Side-chain changes in a minibinder against a Colubroidea Sushi domain-containing protein

The site on this target, a Sushi domain-containing protein from Colubroidea snakes, poses a problem of mixed chemistry. Its strands and loops present charged groups, small polar side chains and aromatic rings, so a partner must cover nonpolar surface while compensating polar groups for the water they lose. The structures and binding outcomes described here are all computed, not measured.

Target sequence: MDFPLCISVRGKNCSGPPRTENGDITTLSEKLYRSGSSVEFRCQTYYAMEGQNRSFCDNGTWTKVPICLDPCVISRTELESQKIDVKDEIDVPENIFIQRGHSIELTCKTGYVLEAYSSQSAFVIQCDGTPSVIPKCKGDFKRLIL

Starting binder, 73 residues: DAYYYDDRGNRYLMQRQSNGTIRFFYYDRDRDEYRLFFSLRRELQADFLYYKDGYLYYRDYQNRRTYRFRRIQ

Here is the predicted structure of the unmutated complex.
């Protein structure tokens, strides 16, 4: 009389950690990972994560890794040439990074207003994955002084 | 690889990859392991890292903090 047997077979190990461009796993790398183990990802500074932050070793194959989305970059030199300041910031680096899904508040320099809306000097740039459009500031000389 | 301490005596490990990326780990005493603090591709390092008076500085613009580390060795 034969007894039924339930035999569990351990899944195949995964070699090396999986990779994603502009991101890294949060732990020191190992050469092998057991089936069912996982690694956690973190994107490099200012890259926004899309997808699950963990990848699992499933029988020799890593599950889908997250994507690290490019930040927006604004040149301080370009802002100066357009008569624009970063609102409430004194020391601004040459490369101003904005994480995807975030925004930055800017303002025309004193004595300047937005070219498209002459009553305004402050505005917001949102980083949404399309190239940022920097509006122009113009001198506020339309008022007649008595 | 290079080891650093902050002013409070916490341990850190800097690991350089062949593509020029650095990975900066803090030592997690509760887990007895190094865990990633930040990583920077070569092109960004000058915007975030600088050396001054024998210290390595990391400017965290998002949190408006600057960290200071001294190298061990």
């Amino acid at each position: 009389m034969d007894f039924p047997l339930c035999i569990s077979v351990r899944g195949k190990n995964c070699s090396g950690p999986p990779r994603t461009e502009n991101g890294d796993i949060t732990t020191l790398s190992e050469k092998l990972y057991r089936s069912g183990s996982s690694v956690e990802f973190r994107c490099q500074t200012y890259y926004a994560m899309e997808g699950q932050n963990r990848s699992f070793c499933d029988n020799g194959t890593w599950t889908k890794v997250p994507i690290c989305l490019d930040p927006c970059v604004i040149s301080r030199t370009e802002l100066e040439s357009q008569k624009i300041d970063v609102k409430d910031e004194i020391d601004v680096p040459e490369n101003i990074f904005i994480q995807r899904g975030h925004s930055i508040e800017l303002t025309c320099k004193t004595g300047y207003v937005l070219e498209a809306y002459s009553s305004q000097s402050a505005f917001v740039i949102q980083c949404d994955g399309t190239p940022s459009v920097i509006p122009k500031c113009k001198g506020d000389f339309k008022r007649l002084i008595l | 690889d290079a080891y650093y301490y902050d002013d409070r005596g916490n341990r850190y490990l800097m690991q350089r990859q062949s593509n020029g990326t650095i990975r900066f780990f803090y030592y997690d005493r509760d887990r007895d392991e190094y865990r990633l603090f930040f990583s920077l591709r070569r092109e960004l390092q000058a915007d975030f890292l600088y050396y001054k008076d024998g210290y390595l500085y990391y400017r965290d613009y998002q949190n408006r903090r600057t960290y200071r580390f001294r190298r061990i060795q």

In the starting model, the binder's third and fourth strands meet the target around D24 to L28 and E40 to T45. Its helix and a later loop face target Y46 and the region from P93 to Q99. Each variant is made from, and compared with, the best design so far, called the working design.

1. The first variant changes Y to I at position 61, a binder loop residue that rests against target P93. With isoleucine installed, the binder is predicted to perform about equally, and tyrosine is retained. Isoleucine also meets P93, suggesting that this contact does not need an aromatic ring.

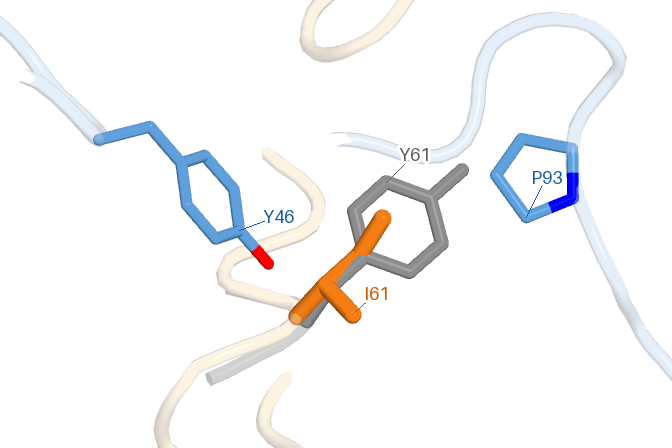
Y to I at position 61 beside target Y46 and P93, with the old side chain gray, the new one orange and target residues blue. The close-ups each come from a single predicted structure, whose polar contacts are dashed; the discussion ignores those that don't recur across predictions.

2. This variant combines F to Y at position 25, which covers target T27 and L28 from strand 3, with F to D at position 37, whose strand 4 backbone hydrogen-bonds to target R42. Predicted engagement falls sharply, and both changes are dropped. No reliable complex emerges. Replacing a ring with a charge is the more drastic change and the likelier cause, although neither is isolated.

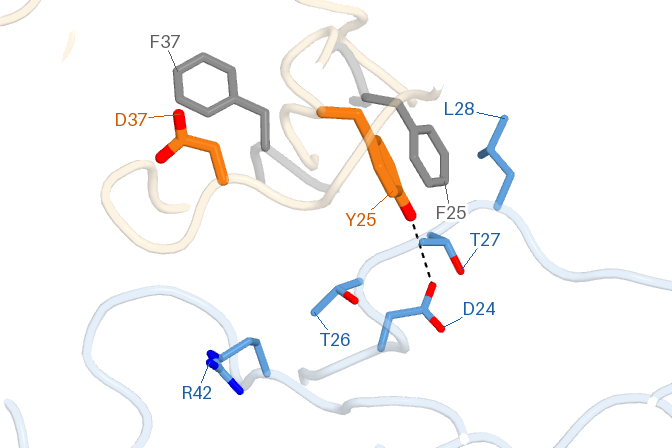
F to Y at position 25 and F to D at position 37, with target D24, T26, T27, L28 and R42.

3. The changes are R to Y at position 23 and R to K at position 41. Binder R23, in strand 3, forms a salt bridge with target D24 and bonds to the T27 backbone, while binder R41, in a loop, hydrogen-bonds to target N22, Q44 and Y47. Binding is expected to be weaker than the working design's. Lysine preserves the loop's bonds, and tyrosine hydrogen-bonds to D24 without pairing its charge, which may explain the decline. Binder Y34 also leaves target L28.

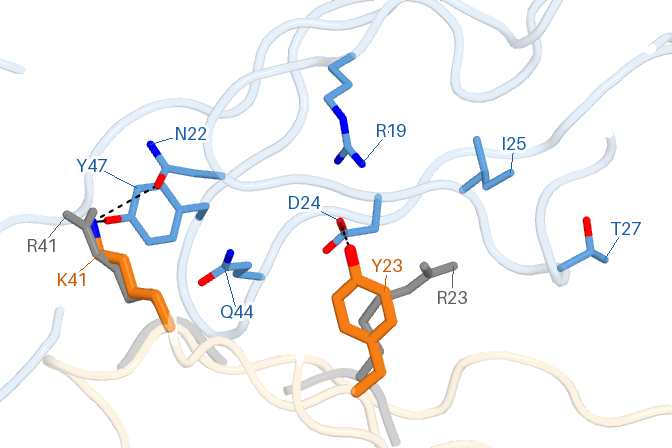
R to Y at position 23 and R to K at position 41, with target N22, D24, T27, Q44 and Y47.

4. Three strand changes come together: T to Q at position 21, R to N at position 23 and S to N at position 39. Binder T21 grazes target Q44, and the other two residues engage target D24. The changes would seem to leave predicted affinity lower. Glutamine still grazes Q44, binder N23 offers D24 only a hydrogen bond, and binder N39 trades D24 for packing against Q44. Poorer pairing with the target's aspartate is a plausible cause.

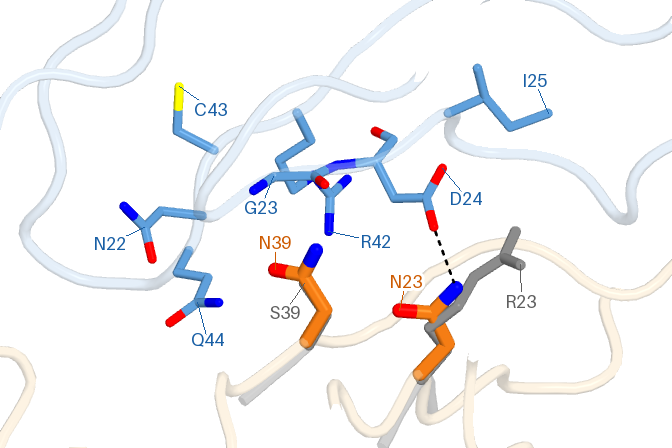
R to N at position 23 and S to N at position 39, with target N22, D24, R42 and Q44.

5. F to A at position 48 removes a helix ring that lies against target T45, Y46 and F97. With alanine installed, the model predicts an equivalent binder, and phenylalanine stays. Alanine makes no lasting contact, while binder R41 gains packing against target Y47. The ring apparently brings little net benefit despite the surface it covers.

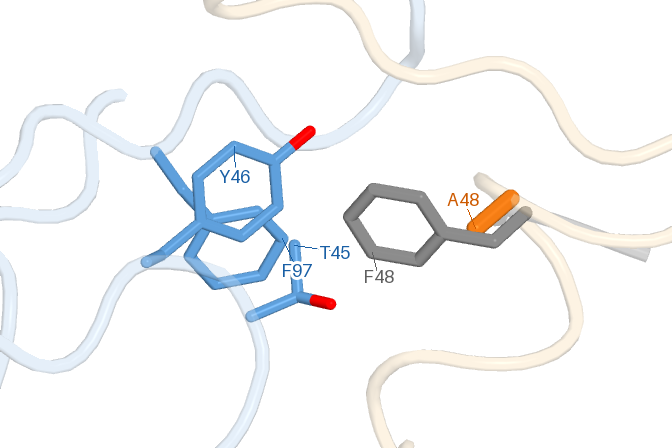
F to A at position 48, with target T45, Y46 and F97.

6. T to L at position 21 and E to Y at position 33 alter strand residues that only brush target Q44 and T27, respectively. Modelled engagement wanes greatly. The binder cannot be placed with confidence, and the slight original contacts do not explain so large a loss.

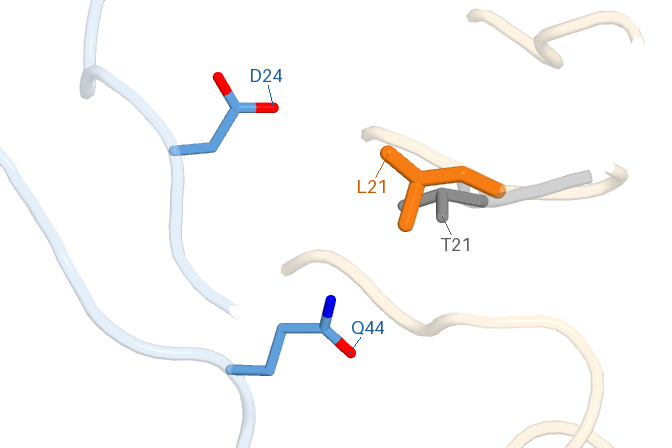
T to L at position 21, with target D24 and Q44.

7. E to R at position 33, at the edge of target T27, accompanies Q to Y at position 45, a helix site without a steady partner. Binding is expected to be weaker. Neither new residue holds the target, binder F37 loses its backbone bond to target R42, and binder R35 lies close to that arginine. Excess positive charge in this region may be responsible.

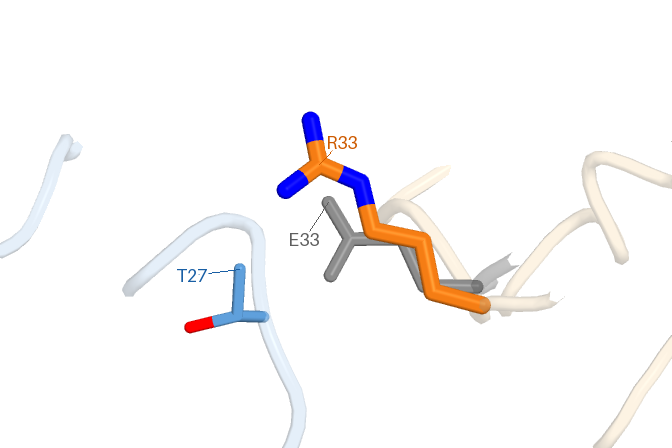
E to R at position 33, with target T27.

8. F to P at position 37 alters the strand 4 residue whose backbone bonds to target R42. Proline appears to leave computed affinity far lower. No dependable binding geometry is found. Proline lacks an amide hydrogen and restricts the backbone, so it probably distorts the strand, though loss of the phenyl ring may also matter.

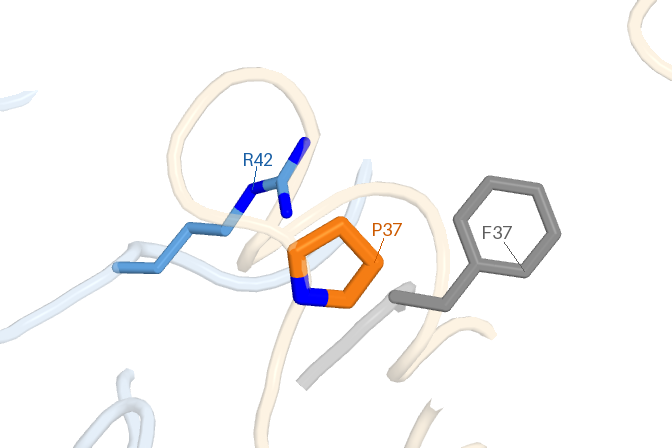
F to P at position 37, overlaid on the working design's pose, with target R42.

9. R to F at position 41 replaces the loop residue that bonds to target N22, Q44 and Y47, and Y to W at position 58 enlarges a strand 6 residue that skims target T45. The result is predicted to be an inferior binder. Phenylalanine lies against Q44 and Y47, and tryptophan finds no stable partner. Binder S39 loses target D24 and binder F48 loses T45, suggesting that the new rings displace their neighbours.

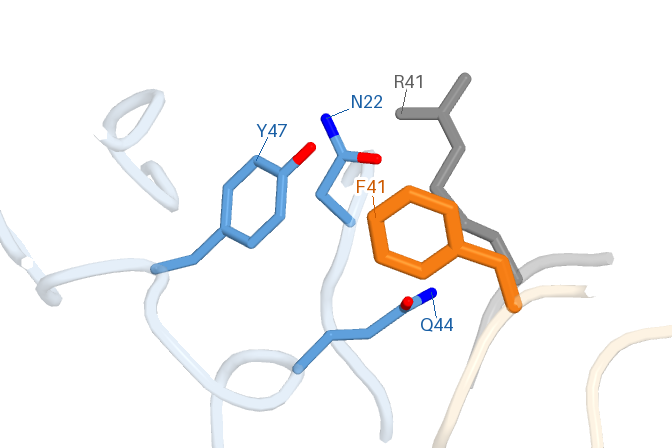
R to F at position 41, with target N22, Q44 and Y47.

10. Y to I at position 34 changes a strand 4 residue that leans on target L28. Engagement weakens in the prediction. Isoleucine still reaches L28, but hydrogen bonds from binder R23 and Q62 to target T27 and Q99 disappear, and binder R35 approaches the like-charged target R42. The tyrosine may help set how the whole binder sits.

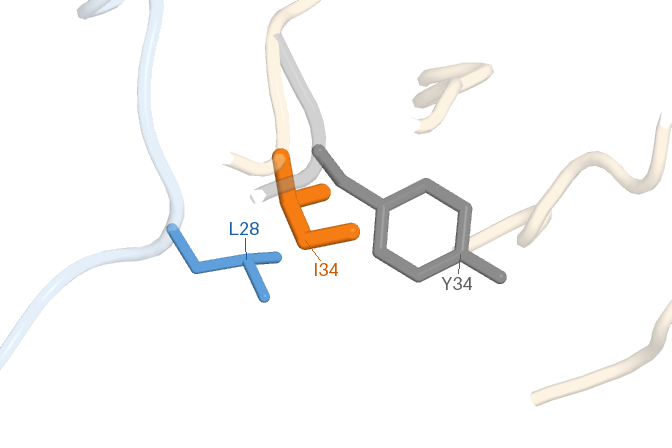
Y to I at position 34, with target L28.

11. This variant carries F to Y at position 37, L to N at position 44 in the helix, and Y to A at position 61. The original residues contact target R42, F97 and P93, respectively. Expected binding is weaker than the working design's. Tyrosine scarcely reaches R42, asparagine stays against F97, and alanine moves to target Y46. Binder Q62 loses target Y46 and Q99, and binder R64 loses its salt bridge to target E89. These scattered losses probably add up, but cannot be assigned to one change.

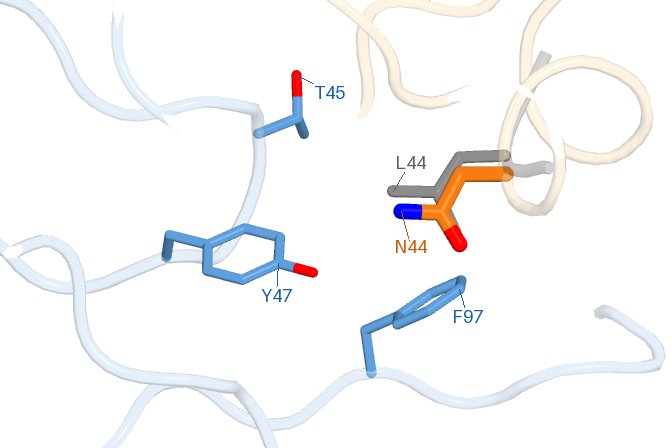
L to N at position 44, with target T45, Y47 and F97.

12. L to K at position 13 puts a charge on a strand 2 residue in marginal contact with target L28. It would seem to lower predicted affinity. Lysine now lies against L28 while binder Y34 loses that contact, so a flexible, charged chain may be displacing a better partner for the target's leucine.

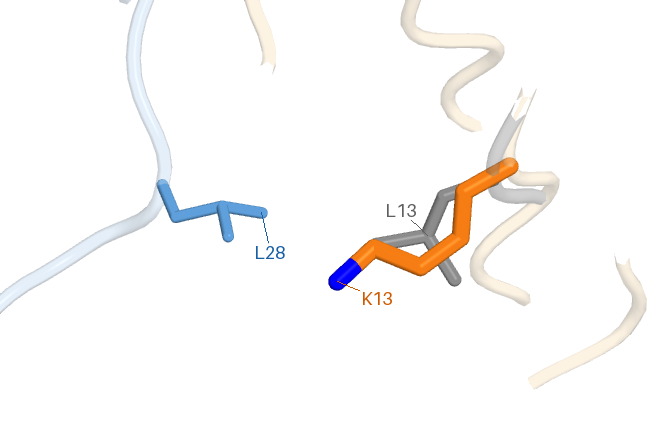
L to K at position 13, with target L28.

13. R to V at position 35 and L to N at position 36 alter adjacent strand 4 residues. Binder R35 forms a salt bridge with target E40. Binder L36 packs against target T26, pairs with its backbone and also bonds to target R42. With both changes installed, the binder is predicted to be far inferior. No credible complex is obtained, perhaps because the charge pair and the nonpolar cover over the backbone pairing are removed together.

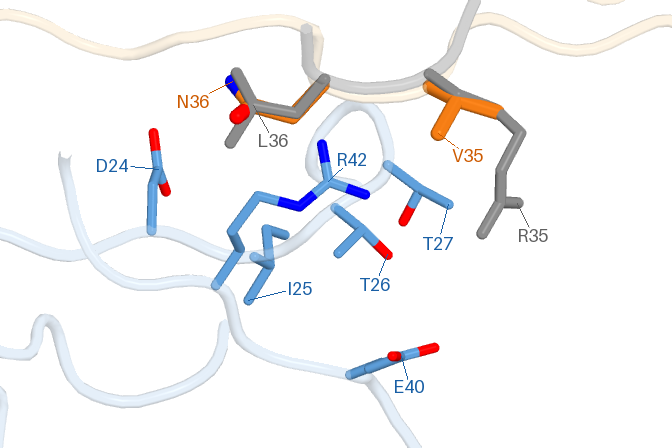
R to V at position 35 and L to N at position 36, with target T26, E40 and R42.

14. F to Y at position 25, over target T27 and L28, is paired with F to N at position 48, over target T45, Y46 and F97. Predicted engagement intensifies, and this becomes the working design. Tyrosine keeps L28, and asparagine hydrogen-bonds to Y46. Binder S39 gains a backbone bond to T45, and binder R41 and D47 gain packing against target Y47 and P93, although hydrogen bonds to target T27 and N95 lapse. A polar partner may suit Y46 better, but the changes share the credit. Tyrosine's acceptance here also points to the aspartate as the problem in variant 2.

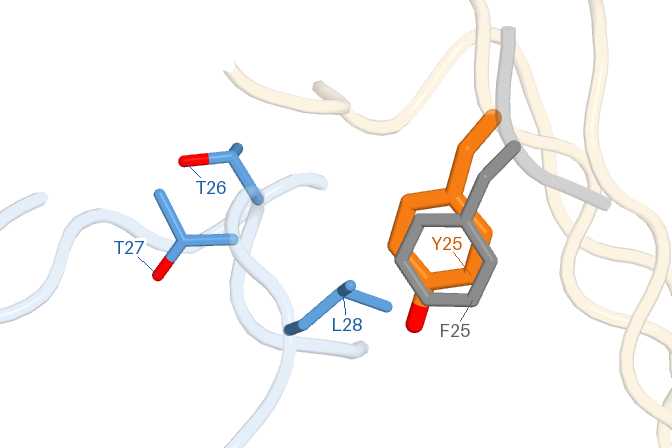
F to Y at position 25, with target T26, T27 and L28.

15. L to M at position 44 changes the helix residue resting on target F97. Binding is expected to be stronger, and methionine is carried forward. It contacts target Y46 and Y47 as well as F97, probably because a longer, unbranched chain fits among the rings. Binder D47 regains its bond to target N95 and binder N48 settles against Y46, while binder R41 loses its backbone bond to target Q44.

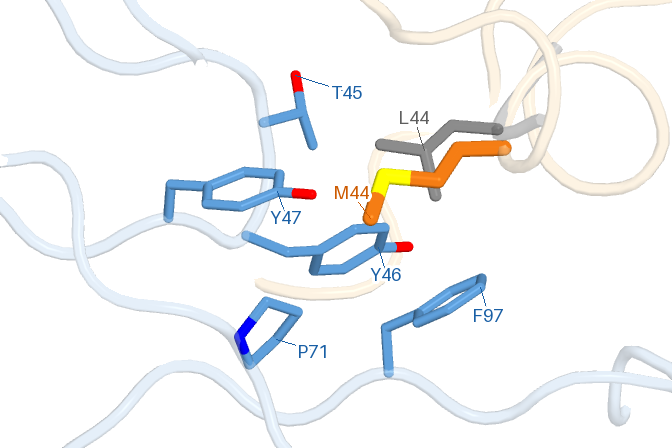
L to M at position 44, with target Y46, Y47, P71 and F97.

16. E to Q at position 33, which brushes target T27, accompanies R to Y at position 59, a strand 6 residue now forming a salt bridge with target D91. The pair appears to leave modelled affinity lower and is not kept. Glutamine remains peripheral, and tyrosine has no lasting contact. Binder D47 loses its bonds to target N95, and binder Y61 shifts from target P93 to Y46. Losing the salt bridge plausibly loosens the hold on this target loop.

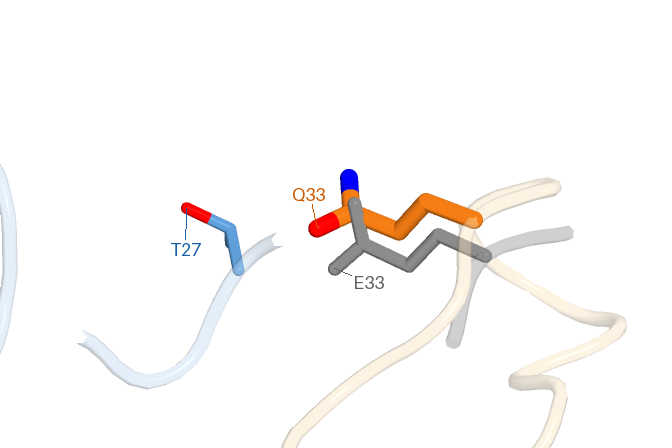
E to Q at position 33, with target T27.

17. Three loop changes are combined: R to A at position 41, Y to W at position 61 and I to V at position 72. Binder R41 bonds to target N22 and Y47, binder Y61 rests on target P93, and binder I72 has no steady contact. The variant is predicted to be a superior binder and becomes the working design. Tryptophan spreads across target V86, E89, V92, P93 and I96, and its backbone bonds to target Y46. Binder D47, Q62 and R64 add packing against target N95, H102 and E89, respectively. Alanine only grazes target Q44 and valine remains unengaged, so the large indole is the likeliest contributor, though it is not tested alone.

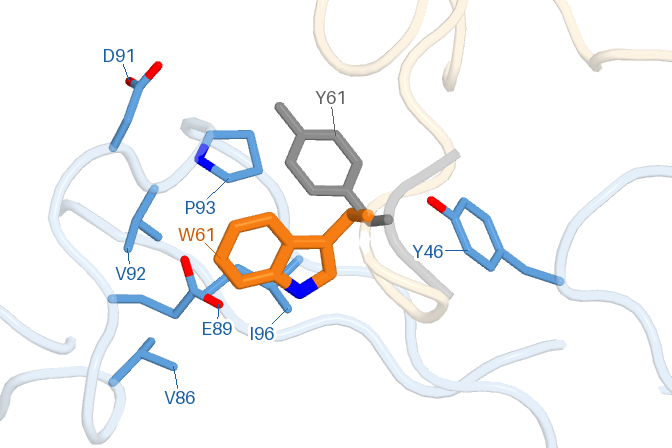
Y to W at position 61, with target Y46, V86, E89, V92, P93 and I96.

18. R to E at position 23 reverses the charge paired with target D24, and L to I at position 36 alters the residue bonded to target T26 and R42. Computed engagement drops steeply. Isoleucine keeps the T26 pairing but now packs against R42 without the hydrogen bond. Glutamate sits close to D24, which also loses its bond from binder S39. Repulsion between the acids is the probable main cause.

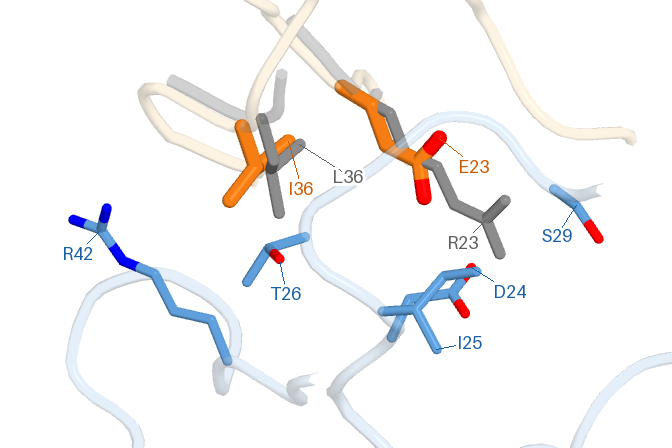
R to E at position 23 and L to I at position 36, with target D24, T26 and R42.

19. F to E at position 37, whose backbone bonds to target R42, is combined with S to T at position 39, which bonds to target D24 and T45. Binding is expected to be far weaker than the working design's. The backbone bonds survive, but threonine exchanges D24 for packing against target Q44, and binder Y34 and R64 lose packing against target L28 and E89. Both the lost hydrogen bond and an acid in place of the ring, as in variant 2, may contribute.

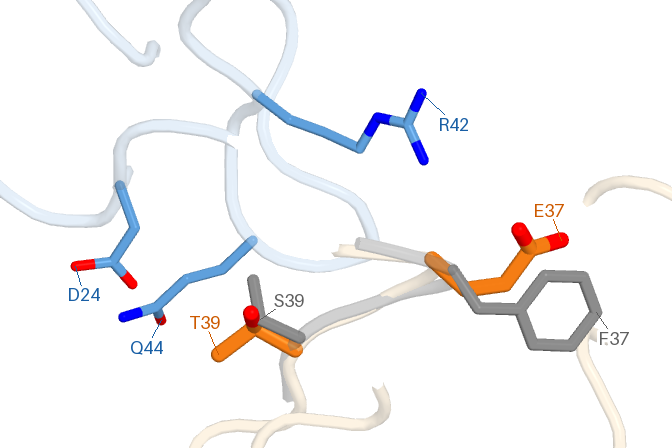
F to E at position 37 and S to T at position 39, with target D24, R42 and Q44.

The best design overall is variant 17, which has a confidently modelled interface and is predicted to bind far better than the starting binder. Its new residues are Y25, A41, M44, N48, W61 and V72.

Final sequence: DAYYYDDRGNRYLMQRQSNGTIRFYYYDRDRDEYRLFFSLAREMQADNLYYKDGYLYYRDWQNRRTYRFRRVQ

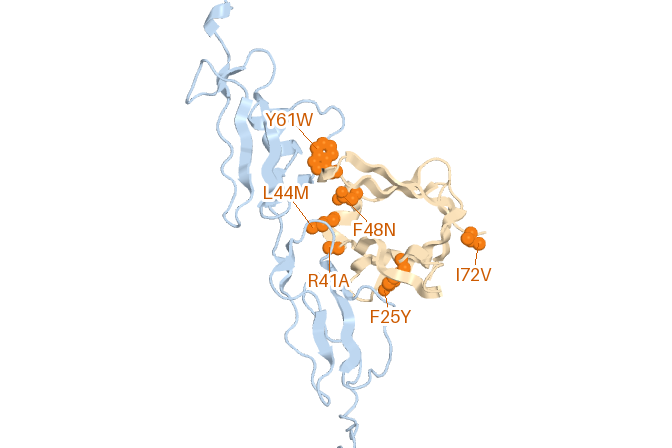
The final complex, with the target pale blue, the binder pale orange and side chains that differ from the start as orange spheres.

Along the binder's strands, the predictions favor keeping R23 and S39 to pair with target D24, R35 opposite target E40, and L36 against target T26, with aromatic residues at positions 25 and 34 over target L28. Phenylalanine is preferred at position 37, since every variant replacing it fares worse, although only proline is tested alone.

In the helix and nearby loop, they favor flexible, nonpolar methionine at position 44 among the target's aromatic rings and tryptophan at position 61 over the patch around target P93. Binder R59 and R64 flank it with positive charges for target D91 and E89, and binder D47 hydrogen-bonds to target N95. Position 48 can be small and polar, and position 41 need not be arginine.

The predictions disfavor proline at position 37, isoleucine at position 34 and lysine at position 13. With less certainty, because the changes come in combinations, they also argue against acids at positions 23 and 37, removing the arginines that meet the target's acids, and treating peripheral positions 21 and 33 as free to vary.